# Mutating a minibinder against a Halobacteriovorax Hpt domain

The binder covers a mostly helical surface of an Hpt domain-containing protein from an unclassified Halobacteriovorax. Leucines and aromatic side chains form the middle of this surface, with acidic residues at one end and an aspartate and a lysine at the other.

Target sequence: MIFVKADIDPELVSLIPDFIKYTLLDYEKLSSFYKLNDIGGMSSVCHTILGSAKSYGFFQLDQIVFNLQKALKDGDEDSLQKWFETLSRYAEFLKEQYC

Starting binder, 71 residues: QTEEEAEEELEEAYEYYLNVDEDSVSVEDLEETLEEIEEIFKEFGGSEKIRNIFFRFAPLLIQRMRRLRRQ

Folding the sequences together gives this model.
Amino acid sequence: MIFVKADIDPELVSLIPDFIKYTLLDYEKLSSFYKLNDIGGMSSVCHTILGSAKSYGFFQLDQIVFNLQKALKDGDEDSLQKWFETLSRYAEFLKEQYC
Amino acid sequence: QTEEEAEEELEEAYEYYLNVDEDSVSVEDLEETLEEIEEIFKEFGGSEKIRNIFFRFAPLLIQRMRRLRRQ
Repeated sequence: MIFVKADIDPELVSLIPDFIKYTLLDYEKLSSFYKLNDIGGMSSVCHTILGSAKSYGFFQLDQIVFNLQKALKDGDEDSLQKWFETLSRYAEFLKEQYC
Repeated sequence: QTEEEAEEELEEAYEYYLNVDEDSVSVEDLEETLEEIEEIFKEFGGSEKIRNIFFRFAPLLIQRMRRLRRQ
């Protein structure tokens, strides 16, 4: 996946710094659950991110986390690893572009 | 106001706007609500529950205000 910047609604721009901050904290929490193989914890964080990412114009984040959640639900370990690695690269992209 | 009280207010207000008739609410009501939830977020944004509701609630209010202003 080639990462591109979000399509941010101009009226939501003032919320983006905090949205990024807390999305990156959610990523760290999800990463911790991944290392512990805590499927319930990962699913909970996925649900949180999916609740808001699309509204702020972060469509690639929404796509990545949707596929991660699907892999959790399906018990598909290969897909889980793939999408977690993709999310990790996306988190670095967020840090570079918005931090 | 305590964090627990702020959580209850935020949850109740969010549920209200999810269910209210959009035509029964003025732009001024939406603006006032947005200011109120921004104050809650500034004071209690360390709470994960408050943060999660805030990031769902704020776009709802902002997008509804935009729709009403364009009518």

The binder meets the target mainly through its third helix, with one phenylalanine from its second. All structures and effects on binding described here are computed predictions rather than measurements. Each variant is made from the running best, which is initially the starting design.

## Arg51→Glu

Binder Arg51, in the third helix, lies against target Tyr22. If it becomes glutamate, binding is likely to be poorer, so arginine stays. Glu51 still meets Tyr22 but puts a negative charge near target Asp26, and repulsion between the two is a plausible cause.

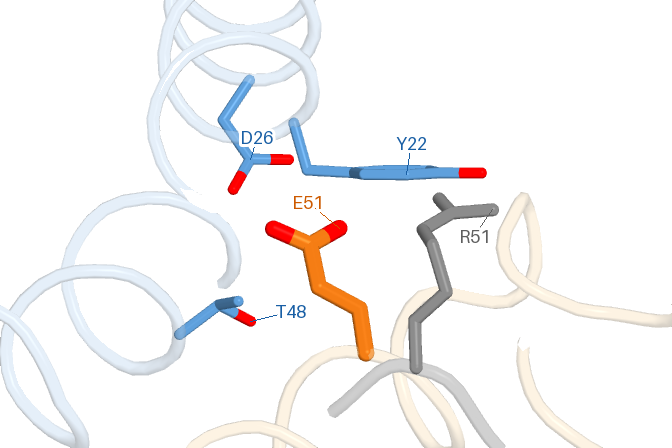
Arg51→Glu beside target Tyr22, Asp26 and Thr48, with the old side chain gray, the new one orange and target residues blue. In every panel, a dashed line is a polar contact in that particular model; the text follows the consensus of the predictions, so the two can differ.

## Phe41→Ala/Glu48→Asn

Binder Phe41, in the second helix, rests on target Asp18 and Tyr22, while Glu48, in the third, forms a salt bridge with target Lys29 near Asp26. The binder with both mutations is expected to bind less avidly than the running best and is set aside. Ala41 makes no lasting contact and Asn48 only grazes Lys29, so either lost packing or lost charge pairing could be responsible.

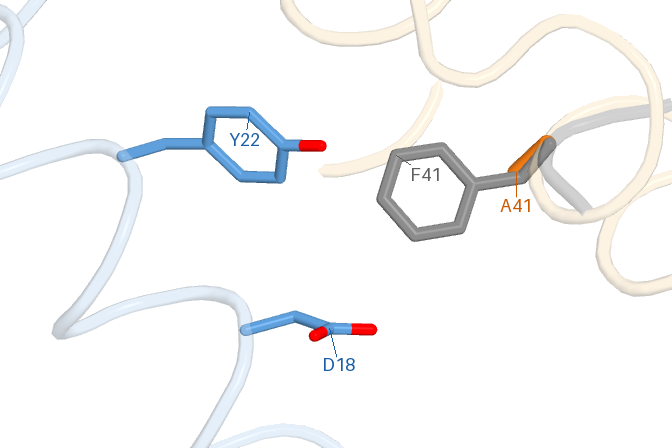
Phe41→Ala with target Asp18 and Tyr22.

## Glu48→Asp/Ile62→Val

Binder Glu48 pairs with target Lys29, and Ile62, farther along the third helix, contacts target Glu11 and Leu12. The variant shortening both is likely to bind about as well as the running best, which stays in place. Asp48 keeps the salt bridge and Val62 keeps both contacts, suggesting that little depends on the extra length. Binder Arg51 also comes near the like charge of Lys29.

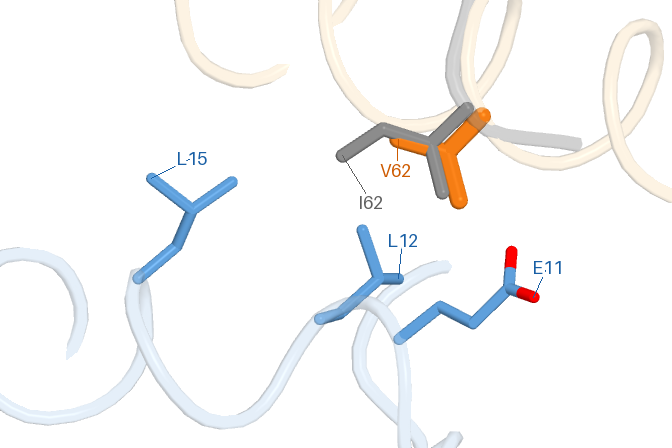
Ile62→Val with target Glu11, Leu12 and Leu15.

## Ile62→Leu/Arg66→Lys

Binder Ile62 sits on target Glu11 and Leu12. One turn along, Arg66 forms a salt bridge with target Asp9 and leans on Glu11. If both mutations are made, binding is predicted to be poorer, and neither is kept. Leu62 retains its contacts and Lys66 still pairs with Asp9, but the lysine misses Glu11 and binder Phe41 leaves target Tyr22. This variant alone cannot separate the two effects.

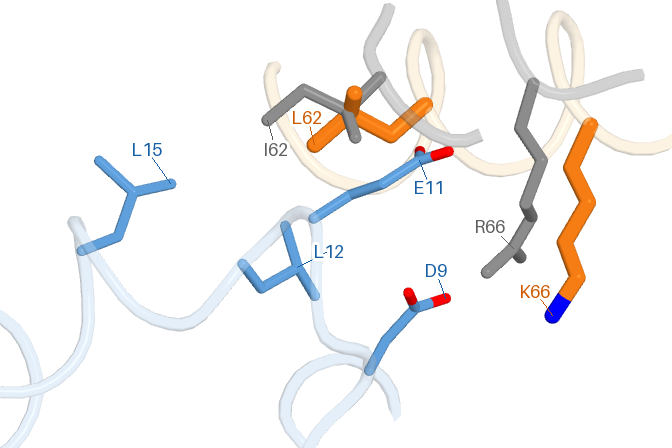
Ile62→Leu/Arg66→Lys with target Asp9, Glu11, Leu12 and Leu15.

## Ile62→Leu

Here binder Ile62, which touches target Glu11 and Leu12, changes alone. The resulting binder should, by prediction, bind less avidly than the running best, so isoleucine stays. Leu62 reaches only Leu12, and binder Phe41 again leaves target Tyr22. Leucine is thus unfavorable even without the lysine mutation. Since valine appears tolerated, the site may prefer a side chain that branches next to the backbone.

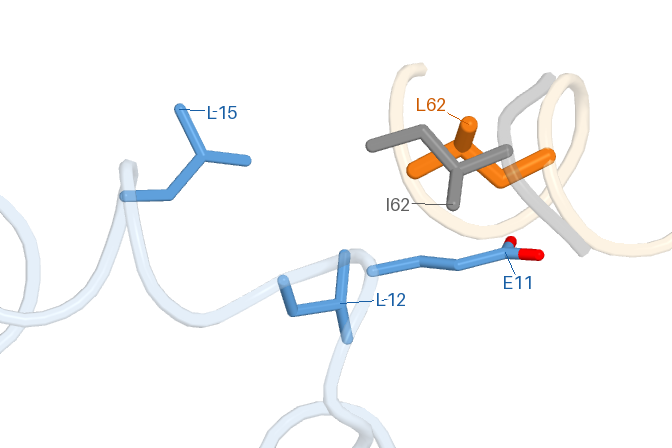
Ile62→Leu with target Glu11, Leu12 and Leu15.

## Ala58→Leu/Pro59→His

Midway along the third helix, binder Ala58 brushes target Leu15 and Tyr56, and Pro59 nestles against target Leu12, Ser55 and Tyr56. This variant is likely to bind far less avidly than the running best and is dropped. It cannot be placed reliably on the target, so its contacts are unknown. Two larger side chains may crowd a close-fitting spot.

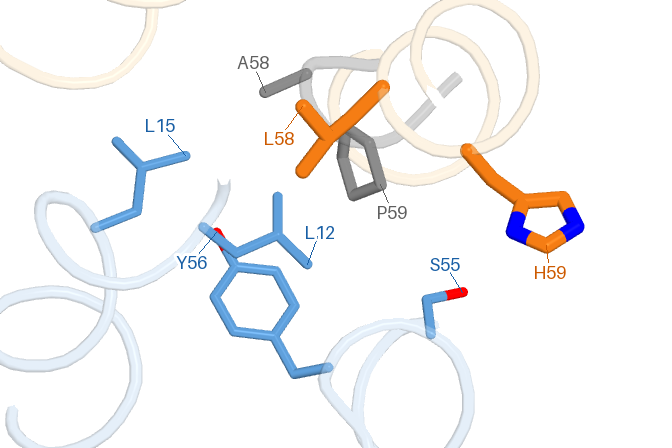
Ala58→Leu/Pro59→His with target Leu12, Leu15, Ser55 and Tyr56.

## Arg51→Phe/Phe55→Tyr

Binder Arg51 touches target Tyr22. Binder Phe55, a turn away, sits among target Asp18, Phe19, Tyr22 and Tyr56, with a backbone hydrogen bond to the last. If both are mutated, binding is likely to be much poorer, and the pair is rejected. No dependable bound arrangement emerges. Burying a tyrosine hydroxyl could be costly, but replacing the arginine may matter too.

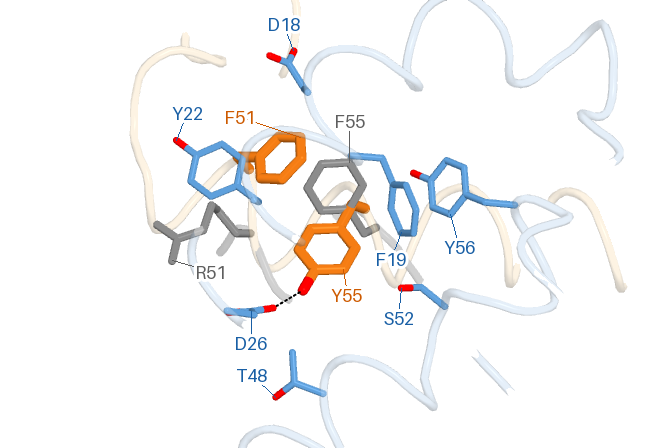
Arg51→Phe/Phe55→Tyr with target residues including Asp18, Phe19, Tyr22 and Tyr56.

## Val25→Ile

Binder Val25 lies in a loop and has no stable contact with the target. The binder with isoleucine here is expected to bind about as avidly as the running best and does not replace it. Ile25 makes no stable contact either, which probably explains the lack of effect.

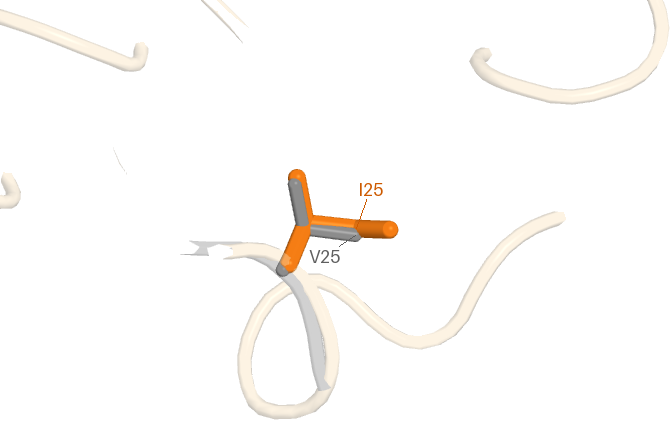
Val25→Ile, with no target residue near enough to be drawn.

## Arg56→Pro

Binder Arg56, in the third helix, lies over target Gly51. The proline variant is likely to bind far more avidly than the running best and takes its place.

Pro56 only skims target Gly51 and Ser52. Binder Arg66 gains a salt bridge with target Glu11, while binder Phe41 loses target Tyr22 and binder Ile62 loses target Leu12. These contacts do not explain so large a gain. Proline restricts the backbone and often bends a helix, so it may favor a shape that fits this surface, or simply remove an awkwardly long side chain.

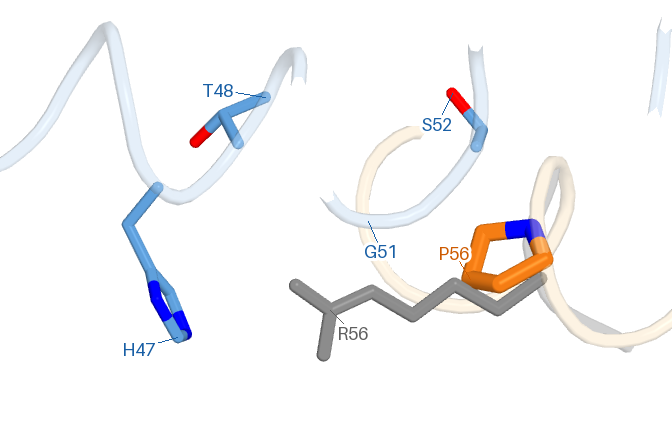
Arg56→Pro with target His47, Thr48, Gly51 and Ser52.

## Pro59→Val/Ile62→Asn

Binder Pro59 contacts target Leu12, Ser55 and Tyr56, and binder Ile62 now touches only target Glu11. If these mutations are made, predicted binding is much poorer, so both are discarded. The model finds no convincing placement for the binder. Valine may alter the local helix shape and asparagine puts a polar group where a nonpolar one sat, and either could contribute.

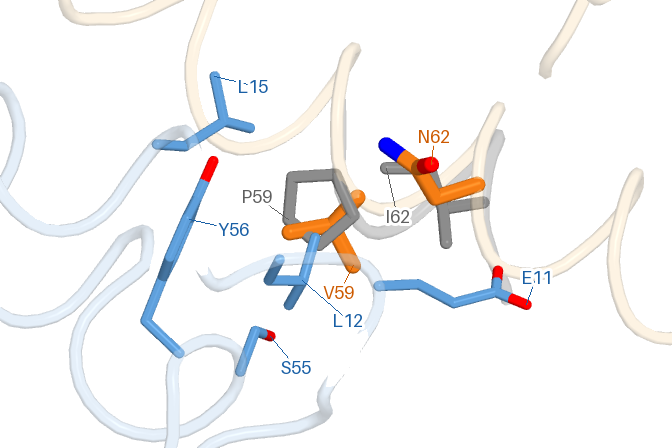
Pro59→Val/Ile62→Asn with target Glu11, Leu12, Leu15, Ser55 and Tyr56.

## Glu7→Leu/Ala58→Tyr

Binder Glu7, in the first helix, has no lasting target contact, and Ala58 just reaches target Leu15 and Tyr56. The binder with both mutations is expected to bind more avidly than the running best, and both are carried forward.

Tyr58 lies against target Leu12 and Leu15, although binder Arg66 loses its salt bridge with target Glu11. Leu7 stays out of the interface. Covering two leucines with an aromatic ring is an appealing explanation, but neither mutation is tested alone.

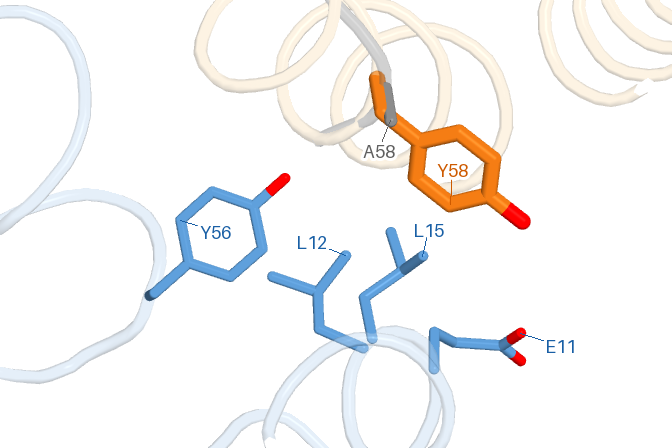
Ala58→Tyr with target Glu11, Leu12, Leu15 and Tyr56.

## Leu30→Val/Ile62→Val

Binder Leu30, in the second helix, makes no persistent target contact, while Ile62 touches target Glu11. The double valine variant is likely to bind about as well as the running best and is not adopted. Val30 remains off the interface, Val62 keeps Glu11, and binder Gln63 gains a hydrogen bond to target Asp9. Valine again seems an adequate substitute at position 62.

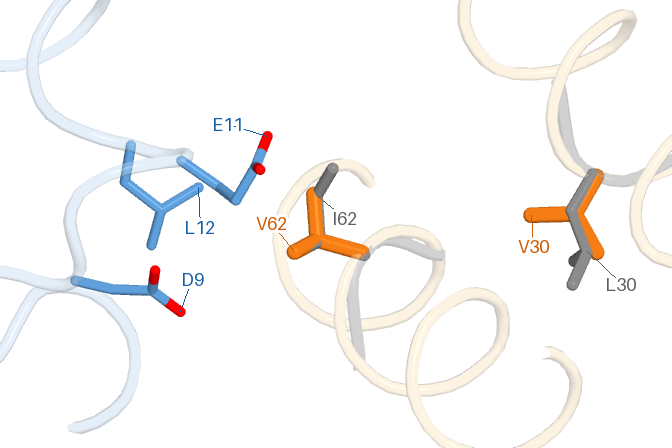
Leu30→Val/Ile62→Val with target Asp9, Glu11 and Leu12.

## Phe41→His/Phe54→Met

Binder Phe41 rests on target Asp18, and Phe54, in the third helix, covers target Leu15. If both rings are replaced, binding is likely to be far poorer, so the phenylalanines stay. Neither new side chain holds a contact, and binder Tyr58 loses target Leu12. Binder Arg66 regains its salt bridge with target Glu11, which apparently cannot offset the lost packing.

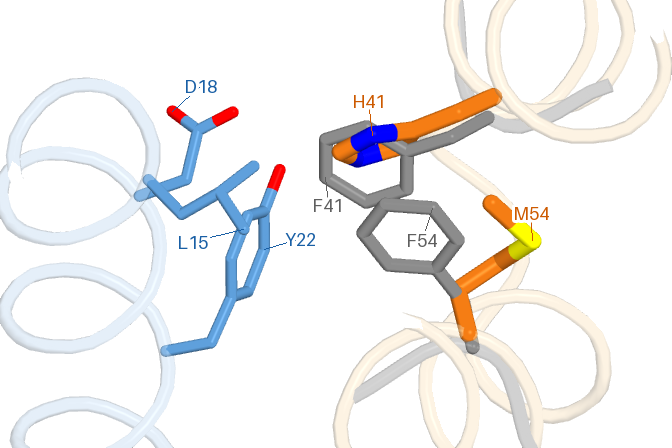
Phe41→His/Phe54→Met with target Leu15, Asp18 and Tyr22.

## Glu48→Asp/Pro59→Leu

Binder Glu48 pairs with target Lys29 near Asp26, and binder Pro59 fits against target Leu12, Ser55 and Tyr56. With these mutations, the binder is predicted to bind much less avidly than the running best and is dropped.

Asp48 keeps the same charged neighbors, but Leu59 loses Tyr56, and binder Phe55 leaves target Asp18 and Tyr22. Binder Phe41 and the backbone of Gly45 meet that tyrosine instead, and binder Arg51 nears target Lys29. Because Asp48 appears tolerated in an earlier variant, the proline replacement is the likelier cause, perhaps by shifting the helix.

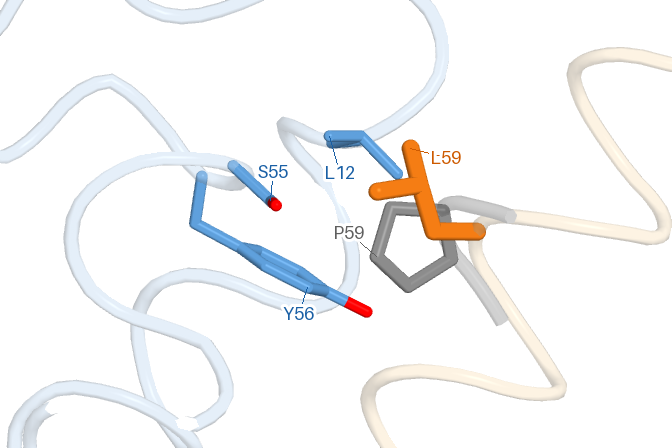
Pro59→Leu with target Leu12, Ser55 and Tyr56.

## Glu48→Arg/Tyr58→Asp

Binder Glu48 bridges to target Lys29, and Tyr58 covers target Leu12 and Leu15. This variant is likely to bind far less avidly than the running best and is not kept. Its position on the target is too uncertain to assign contacts. In the former arrangement, arginine would face a lysine and aspartate would face two leucines, both plausible penalties.

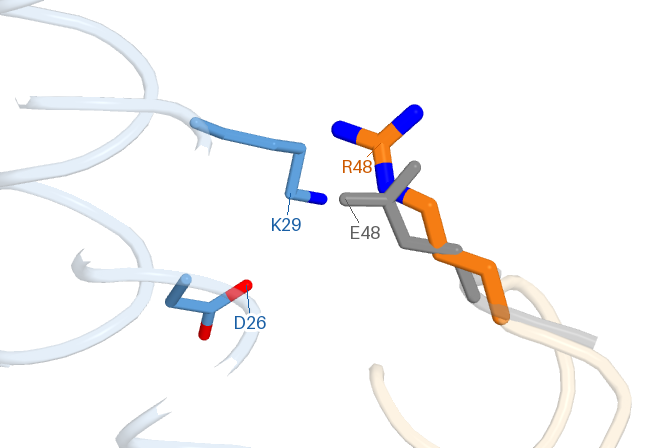
Glu48→Arg with target Asp26 and Lys29.

## Glu38→Leu/Met65→Arg

Neither binder Glu38, in the second helix, nor Met65, in the third, contacts the target consistently. If both mutations are made, binding is likely to be better, and this variant becomes the running best.

Arg65 forms a salt bridge with target Glu11, as does binder Arg66. Leu38 lightly touches target Leu15, which binder Phe41 now also contacts. Stronger charge pairing and fuller cover of the leucine may both help, and their shares cannot be separated.

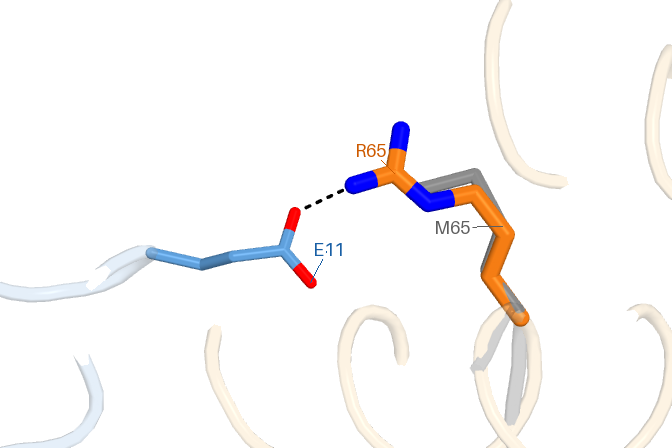
Met65→Arg with target Glu11.

## Phe55→Ile/Arg65→Lys

Binder Phe55 contacts target Asp18, Phe19, Tyr22 and Tyr56, and binder Arg65 pairs with target Glu11. The binder with both mutations is expected to bind less avidly than the running best and is set aside. Lys65 preserves the salt bridge, whereas Ile55 keeps only the packing and backbone hydrogen bond with Tyr56. Binder Phe41 picks up Tyr22, but the missing ring probably leaves the aromatic patch underfilled.

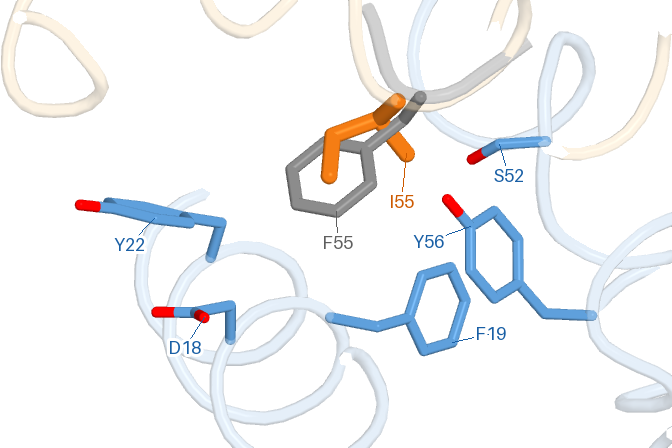
Phe55→Ile with target Asp18, Phe19, Tyr22, Ser52 and Tyr56.

## Arg51→Met/Phe55→Arg

Binder Arg51 and Phe55 share target Tyr22, and the phenylalanine also meets target Asp18, Phe19 and Tyr56. This variant is likely to bind far less avidly than the running best and is rejected.

Both new residues touch Tyr22. Arg55 keeps the backbone hydrogen bond and gains a salt bridge with target Asp26, but gives up the ring's other packing. Binder Gly46 and Glu48 gain contacts with target Tyr22, and binder Pro56 settles on target Ser52. These additions seem a poor trade for a buried aromatic ring, though Met51 may share responsibility.

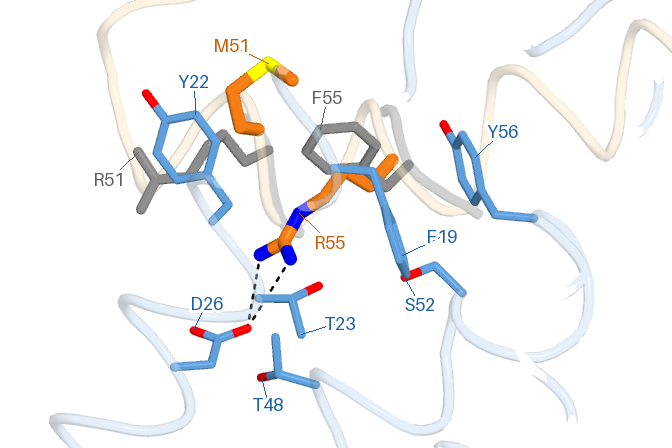
Arg51→Met/Phe55→Arg with target residues including Phe19, Tyr22, Asp26 and Tyr56.

## Glu7→Leu/Glu38→Leu/Arg56→Pro/Ala58→Tyr/Met65→Arg

The best design overall carries these five mutations. It is predicted to bind far more avidly than the starting design, and its interface is modelled with confidence.

Final sequence: QTEEEALEELEEAYEYYLNVDEDSVSVEDLEETLEEILEIFKEFGGSEKIRNIFFPFYPLLIQRRRRLRRQ

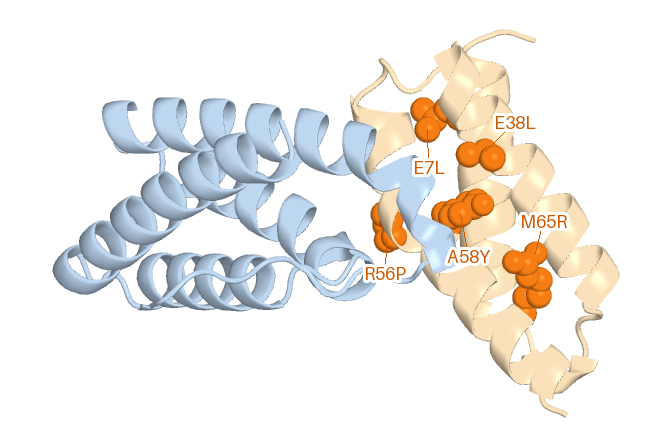
The whole final complex, with the target pale blue, the binder pale orange and the side chains that differ from the start as orange spheres.

## What the target wants from a binder

The predictions favor a nonpolar, largely aromatic center. Binder Phe55 fills the patch around target Phe19, Tyr22 and Tyr56, while binder Phe41, Phe54 and Tyr58 cover target Leu15 and its neighbors Leu12 and Asp18. Proline is favored at binder position 59, where it fits closely, and at 56, where it alone brings a large predicted gain despite little contact. Position 62 suits isoleucine or valine better than leucine.

At the edges, the predictions favor complementary charges: an acidic residue at binder position 48 for target Lys29, and arginines at 65 and 66 for target Glu11 and Asp9. Binder Arg51 is retained against target Tyr22.

They disfavor glutamate at binder position 51, near target Asp26. Every variant that replaces binder Phe41, Phe54, Phe55 or Pro59, or puts aspartate at 58, also fares worse, although each carries a second mutation. In these models, a new salt bridge at the edge does not make up for packing lost in the center.